A methionine, with its long, flexible, greasy side chain, sits on a helix at this binding site, close to an arginine and a proline. The target is a STAS domain from Akkermansiaceae, and the binder is a nanobody, numbered sequentially along its chain.

Target: MVNTDSSITYHVFDRFLWVRCANRGSFVNSSILKSIADQYVDDGGRCVVVDLEICAGVDSTFMGTMAGIARRLMPLGGSLQVATPSERSRAALESLGLDALMEIDPPTAPWRGHLDELRAELHSSDIPMDMPDLDRTKHVLDAHNTLSDISPENAEQFKYVRESLEEEIKRKS

Starting binder: QVQLVESGGALVQPGGSLRLSCAASGFTSNNYFMRWYRQAPGKEREWVAGMLFNTGDTSYEDSVKGRFTISRDDARNTVYLQMNSLKPEDTAVYYCNVLKGRNYWGQGTQVTVSS

Predicted starting complex, target first:
């Protein structure tokens, strides 16, 4: 049986993609977030909203994936917004400098006042959580490269992780 | 307290050039996304150009690409928009914008392209 963790739910609305993460945002489900957002942008979408209301925590791979989506949107004039993060999740995003790439819980967002209606439209992704081991390692490395490019502090913080993942890729290829 | 102050807007003839400046203050780091927007009378504000200040990566809306250039002066915390080959449809109030968790806006500077 394929484990289809429904921690990621989403819907493409007229003005934005809404992606909701339940429980935890991690290297396990960050590729699902990436796949959904990439398809949306490929289709001409330009505004991505990541809903963290029921997310207990985010790791560096999930945050790096969010940063990568935001970086992809920038040259297209698009945007990434974070809706209703916990104080812990906001602090995590800000500590890695992601506030340079995204709006965090903007008070004037067009989706304000419509959260119950929007969240009622969300559906689970059919994308399987498992992926080839090499592809997962490359995904995690890409997320950490993206975080490292944000600041010298991030580059130093993730230096060992990047080196370890690079060696793992060499070993497997 | 974040402040953005635009300057350099003027009346110019079609084909002319202008350089807009945006002086930024009140930010604690260079890790922010600087953008130019413009708004013509009766129209919605539209994105023109952007630069991720930390990396220098730039991007442009299609109608200004090749004519407008965004640049920076790190020592002065100032971003410039060089506008060449100006057309009447470039007439607008130009706004400096910074993304740092939320959007910060300057007061705007008027550019008028008219013969």
């Amino acid at each position: 049986m394929v484990n289809t963790d429904s921690s990621i739910t989403y819907h493409v609305f007229d003005r934005f993609l809404w992606v909701r993460c339940a429980n935890r945002g991690s290297f396990v489900n960050s590729s699902i977030l990436k796949s959904i957002a990439d398809q949306y942008v490929d289709d001409g979408g330009r505004c991505v909203v990541v809903d963290l209301e029921i997310c207990a925590g985010v790791d560096s791979t999930f945050m790096g994936t969010m940063a990568g989506i935001a970086r992809r949107l920038m040259p297209l004039g698009g945007s990434l917004q974070v809706a209703t993060p916990s104080e812990r999740s906001r602090a995590a995003l800000e500590s890695l400098g992601l506030d340079a790439l995204m709006e965090i819980d903007p008070p004037t967002a067009p989706w304000r006042g419509h959260l119950d209606e929007l969240r009622a439209e969300l559906h689970s992704s059919d994308i399987p959580m498992d992926m080839p081991d090499l592809d997962r390692t490359k995904h995690v490395l890409d997320a950490h490269n993206t975080l490292s490019d944000i600041s010298p502090e991030n580059a130093e913080q993730f230096k060992y992780v990047r080196e370890s993942l690079e060696e793992e890729i060499k070993r497997k290829s | 307290q974040v402040q953005l102050v635009e300057s350099g807007g003027a009346l110019v003839q079609p084909g002319g050039s202008l350089r807009l400046s945006c002086a930024a203050s009140g930010f604690t780091s260079n890790n922010y996304f600087m953008r130019w927007y413009r708004q013509a009378p009766g129209k919605e504000r539209e994105w023109v150009a952007g630069m991720l200040f930390n990396t220098g990566d730039t991007s442009y809306e299609d109608s200004v690409k090749g004519r407008f250039t965004i640049s920076r002066d790190d020592a002065r915390n100032t971003v410039y928009l060089q506008m060449n080959s100006l057309k009447p449809e470039d007439t607008a109030v130009y706004y400096c914008n910074v993304l740092k968790g939320r959007n910060y806006w300057g007061q705007g500077t008027q550019v008028t392209v008219s013969s």

All structures and outcomes here are computed, so every effect on binding is a judgement about a modelled interface and none is measured.

That methionine is the target's M74, and the binder's F33 in CDR1 rests against it. In CDR2, the binder's L52 touches target R71, M74 and L101, while its D57 forms a salt bridge with R71. CDR3 runs along the target's stretch from D99 to I104. Each trial applies one or more swaps to the running best, initially the starting binder.

## Trial 1: S59L/G101D

If I had to sum up the prediction for S59L/G101D, it would be far worse. Binder position 59 in CDR2 shifts from target P75 to M74. In CDR3, the new aspartate keeps glycine's backbone hydrogen bonds to target D99 and I104 and forms a salt bridge with R90, but also lies near the like-charged E94. Other contacts rearrange, and the binder's N54 loses its hydrogen bond to target I150. Charge repulsion may contribute, though neither swap is isolated.

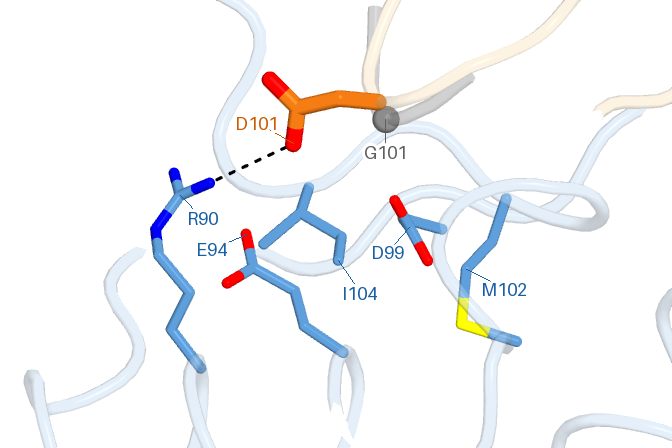
G101D near target R90, E94 and D99, with the old side chain gray, the new one orange and target residues blue. Throughout, dashed lines are the polar contacts of just the one model drawn; the description keeps to bonds found in a majority of the models.

## Trial 2: G101Y

The binder with G101Y is predicted to be a far weaker hit than the running best. The tyrosine keeps the backbone bonds, lies against target E94, D99 and I104, and hydrogen-bonds to E94. These added contacts do not explain the loss. Possibly the close backbone pairing suits glycine, which takes little room and allows unusual backbone angles.

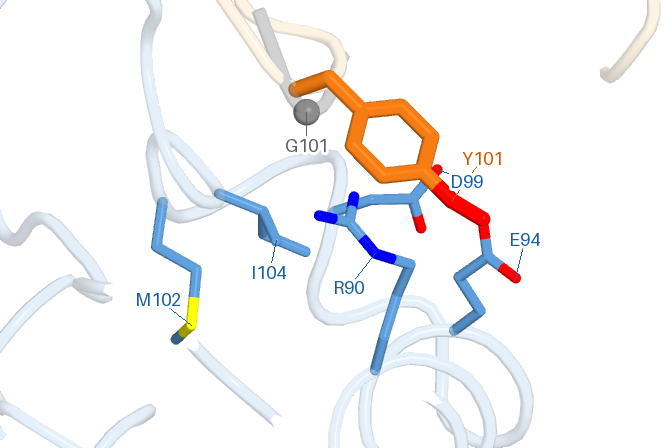
G101Y with target E94, D99 and I104.

## Trial 3: S29D/D57E

With S29D/D57E in place, the binder is expected to hold the target more tightly, and it becomes the running best. Binder position 29 in CDR1 makes no lasting target contact before or after. At 57, glutamate keeps the salt bridge to target R71. Its extra methylene might give a more comfortable reach, but the contacts are unchanged and the credit belongs to the pair.

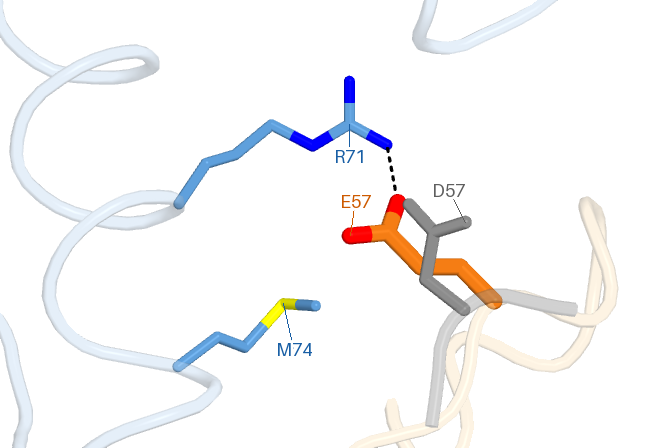
D57E beside target R71 and M74.

## Trial 4: L52W

The short verdict on L52W is a far worse prediction. In the running best, the binder's leucine touches target R71 and L101. Tryptophan keeps L101 and reaches M74 and A100 but leaves R71, and the binder's N31 loses its hydrogen bond to the backbone of target G97. The large ring probably nudges the binder out of register.

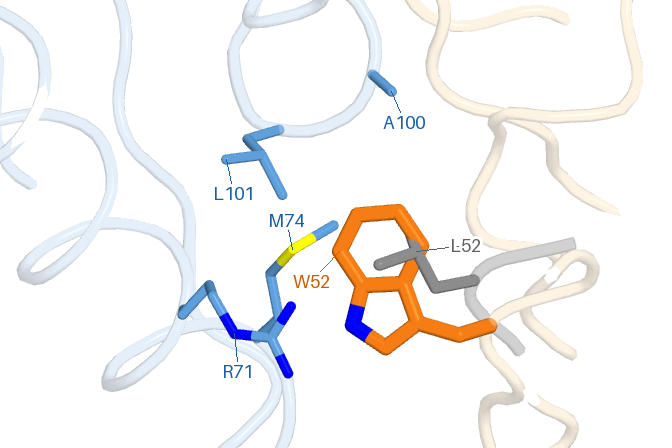
L52W among target R71, M74, A100 and L101.

## Trial 5: G101Y

G101Y, now on the S29D/D57E background, again gives a far weaker predicted hit than the running best. This time the tyrosine hydrogen-bonds to target R90 and lies against R90, E94, D99 and I104, with the backbone bonds intact. A different partner for the hydroxyl leaves the outcome the same, which suggests the difficulty lies in replacing glycine with something so bulky.

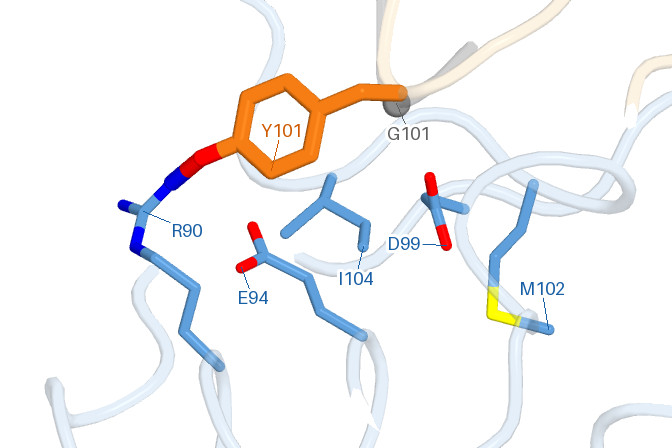
G101Y with target R90, E94, D99 and I104.

## Trial 6: L52I/L99Y

Once L52I/L99Y is introduced, the binder is modelled to bind far more loosely. Binder residue 52 leaves target R71 and L101 for P75. In CDR3, the binder's L99 lies along target A100, L101, M102 and E103; tyrosine trades A100 for M74 and hydrogen-bonds to the backbone of M102 and E103.

Meanwhile, the binder's N31 and G101 lose their bonds to target G97 and I104 respectively, and its K100 no longer nestles against target D99. The interface appears to shift, and either swap could be responsible.

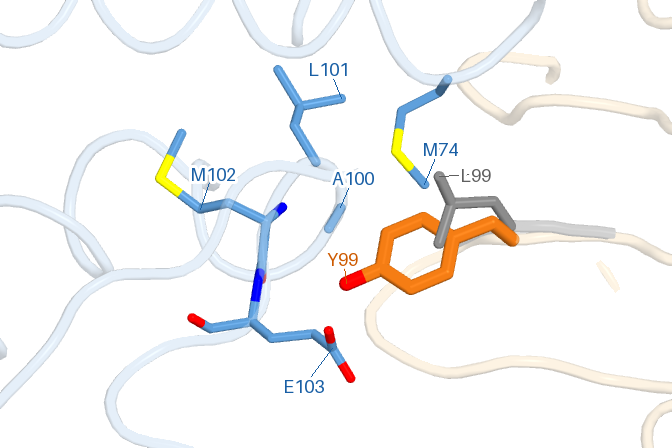
L99Y with target M74, L101, M102 and E103, the old binder laid onto the new pose.

## Trial 7: S59R

In a word, the prediction for S59R is worse. The binder's small serine rests against target P75. Arginine gives up that contact and brings a positive charge near target R71. Repulsion is a plausible cost, as is the loss of the fit against the proline.

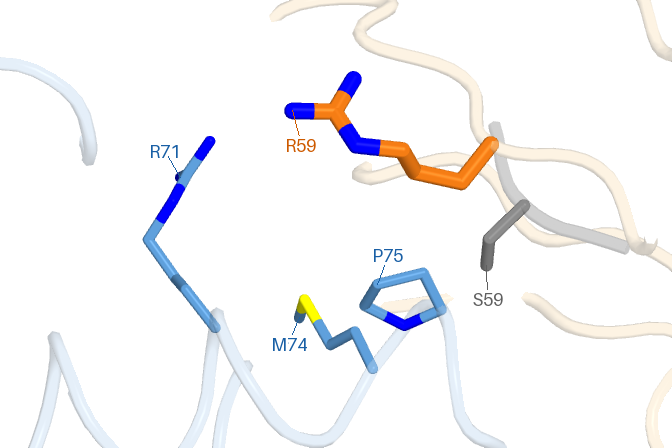
S59R near target R71, M74 and P75.

## Trial 8: F33I

The binder with F33I comes out as a far weaker predicted hit than the running best. Phenylalanine reaches target M74, whereas the shorter, branched isoleucine touches A100 and L101 instead. Both side chains are hydrophobic, so reach and shape seem to matter more here than greasiness alone.

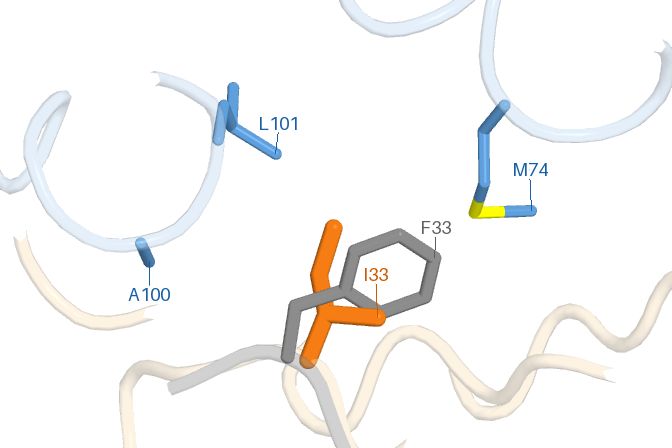
F33I with target M74, A100 and L101.

## Trial 9: L99W

With L99W, predicted binding is far looser. The variant cannot be placed reliably on the target, so there are no new contacts to interpret. A reasonable inference is that the space leucine fills along target A100 to E103 cannot accommodate an indole ring.

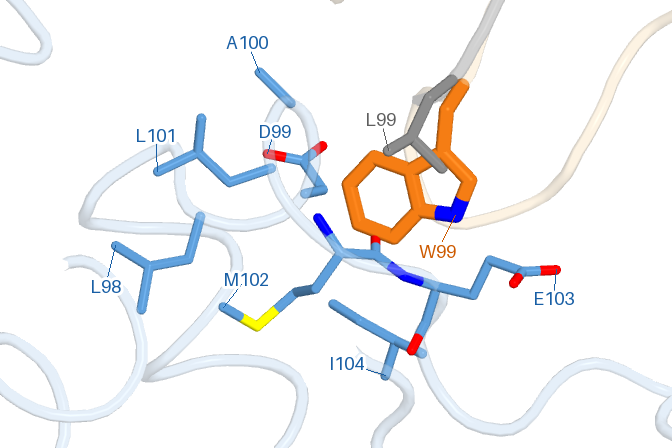
L99W beside target A100 to E103, the variant laid onto the earlier design's pose.

## Trial 10: F33P/E57K

Summed up briefly, F33P/E57K is predicted to be far worse. The binder's proline still touches target M74 and adds A100, but its lysine loses the salt bridge to R71 and finds no stable partner. Binder N31 also lets go of target G97, and binder L52 of target L101. Reversing a charge beside an arginine and constraining the backbone with proline could each be costly, and this trial cannot separate them.

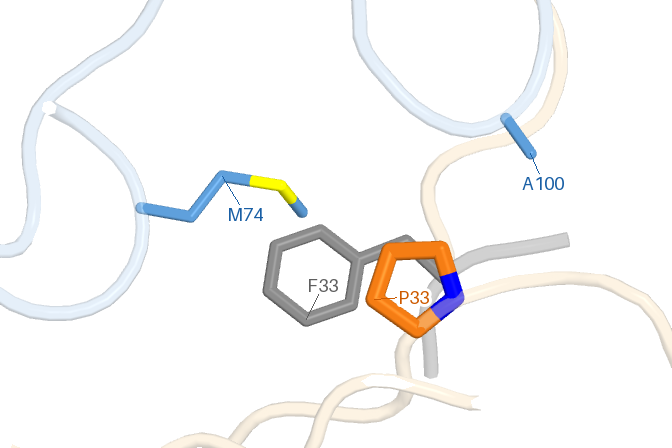
F33P with target M74 and A100.

## Trial 11: L99Y

The binder with L99Y alone is computed to be a far weaker hit than the running best. Leucine's contacts along target A100 to E103 give way to a placement too uncertain to read. Tyrosine therefore does not need the accompanying L52I of trial 6 to lower the prediction, and bulk is again a likely reason.

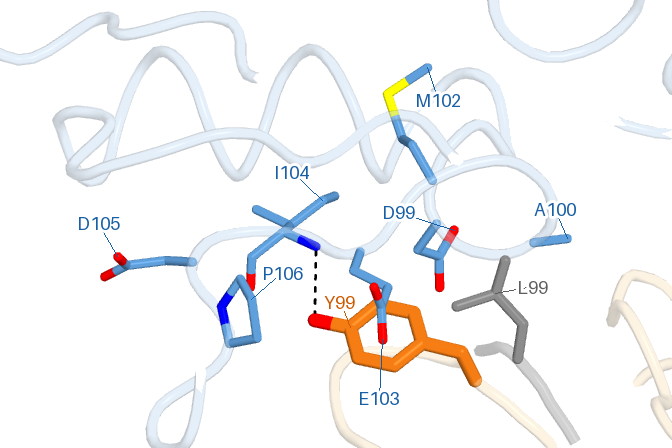
L99Y near target A100, M102 and E103.

## Trial 12: N54M/G101I

After N54M/G101I, the binder is expected to bind far more loosely. In CDR2, asparagine's hydrogen bond to the backbone of target I150 is replaced by methionine leaning on S151. The binder's I101 keeps the backbone bonds to target D99 and I104 and presses its side chain against D99. Both the lost polar anchor and crowding in CDR3 may contribute.

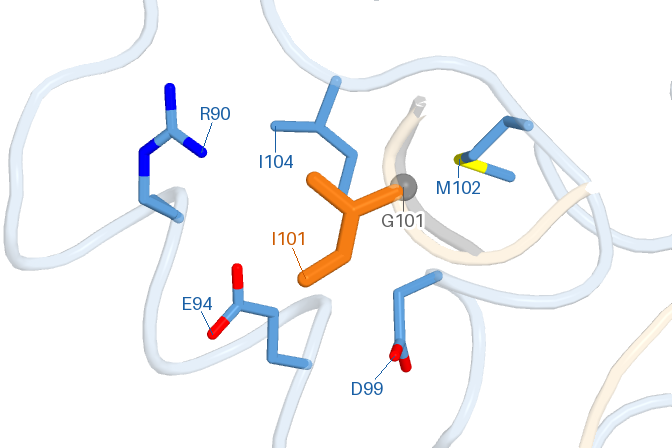
G101I with target D99, M102 and I104.

## Trial 13: Y32F/L99N

My one-word summary of the Y32F/L99N prediction is worse. Binder residue 32 only grazes target A100, with or without its hydroxyl. At binder position 99, asparagine exchanges leucine's nonpolar contacts for hydrogen bonds to the backbone of target D99, A100 and M102. Being close to leucine in size, it may fit without fully replacing the hydrophobic contact, although Y32F could share in the loss.

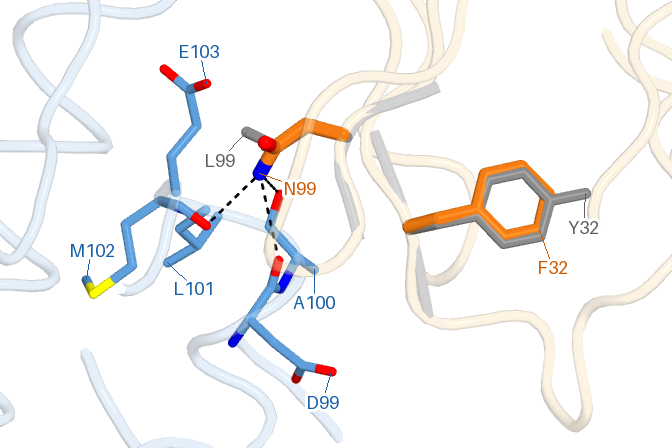
L99N and Y32F with target D99, A100 and M102.

## Trial 14: N31D/L99F

The N31D/L99F binder is a far weaker predicted hit than the running best. Beforehand, the binder's N31 bonds to the backbone of target G97 and its L99 lies along target A100 to E103; afterwards, no dependable arrangement emerges. This agrees with the other aromatic swaps at 99, but aspartate also lacks asparagine's hydrogen-bond donor, so the cause stays open.

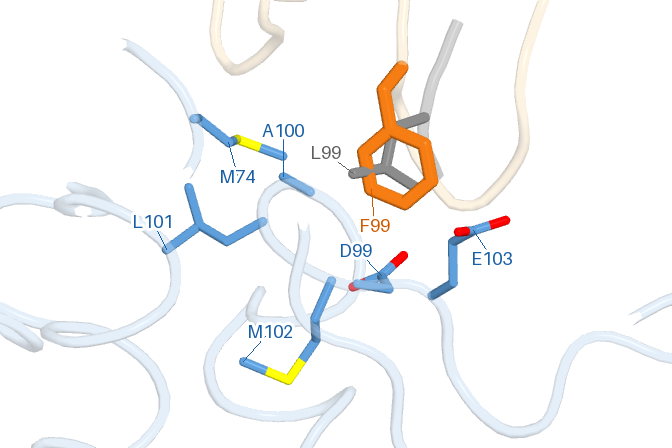
L99F near target A100, L101, M102 and E103.

## Trial 15: F33Y

With F33Y, the binder is predicted to bind more tightly, and this variant becomes the running best. The binder's tyrosine rests against target M74 just as phenylalanine does. The hydroxyl shows no new hydrogen bond, so the contacts leave the gain unexplained. A polar tip may simply suit the surroundings.

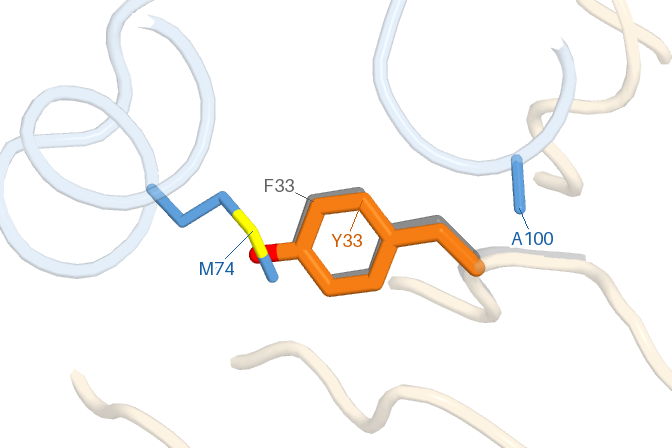
F33Y with target M74 and A100.

## Trial 16: G101T

For G101T, the predicted verdict is worse. The binder's threonine preserves the backbone bonds to target D99 and I104 and adds no contact. The drop is milder than with tyrosine on earlier backgrounds, consistent with a position where even a modest side chain has a steric or conformational cost.

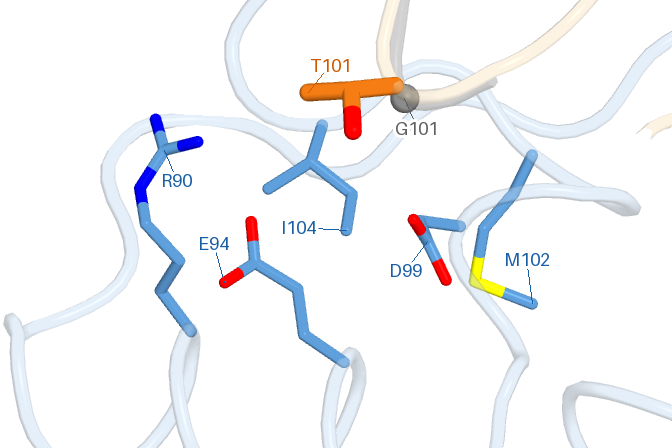
G101T with target D99, M102 and I104.

## Trial 17: Y33Q

The binder with Y33Q is predicted to be a comparable hit to the running best, which keeps Y33. Glutamine maintains contact with target M74 and adds a hydrogen bond to the backbone of A100, while the binder's N54 loses its bond to target I150. The gain and loss may offset each other. A ring appears dispensable if the side chain is long enough and ends in a polar group.

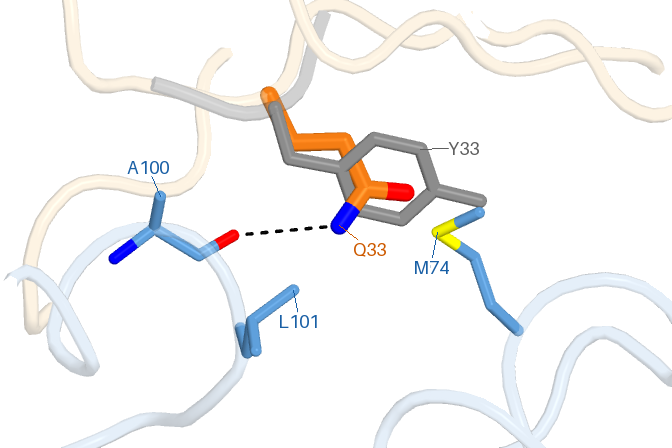
Y33Q with target M74, A100 and L101.

## What the predictions favor

The best design overall carries S29D/F33Y/D57E. It is predicted to bind far better than the starting binder, with a confidently modelled interface.

Final binder: QVQLVESGGALVQPGGSLRLSCAASGFTDNNYYMRWYRQAPGKEREWVAGMLFNTGETSYEDSVKGRFTISRDDARNTVYLQMNSLKPEDTAVYYCNVLKGRNYWGQGTQVTVSS

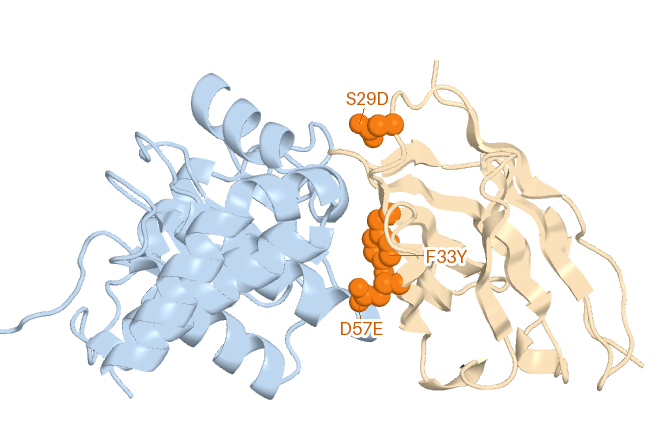
The whole final complex, target pale blue and binder pale orange, with side chains that differ from the start as orange spheres.

Along the target's D99 to I104 stretch, the predictions favor leucine at binder position 99 and glycine at 101, whose backbone pairs with the target's. Avoid aromatic rings at 99 and added bulk at 101, even when they offer extra contacts. The binder's K100 and N103, never varied, supply a salt bridge to target D99 and a hydrogen bond to target E103.

Around target M74, they favor a long side chain with a polar tip at binder position 33, tyrosine or comparably glutamine, and they disfavor isoleucine. Binder position 52 does best with leucine, and tryptophan seems too large. Near target R71, keep an acid at binder position 57 and a small serine at 59, and avoid positive charge. Glutamate at 57 is supported only together with aspartate at 29.

Finally, the favored designs retain the binder's N31 and N54, which hydrogen-bond to the backbone of target G97 and I150, though neither is tested alone. Overall, the predictions favor a binder that preserves this close fit, with conservative changes in CDR1 and CDR2.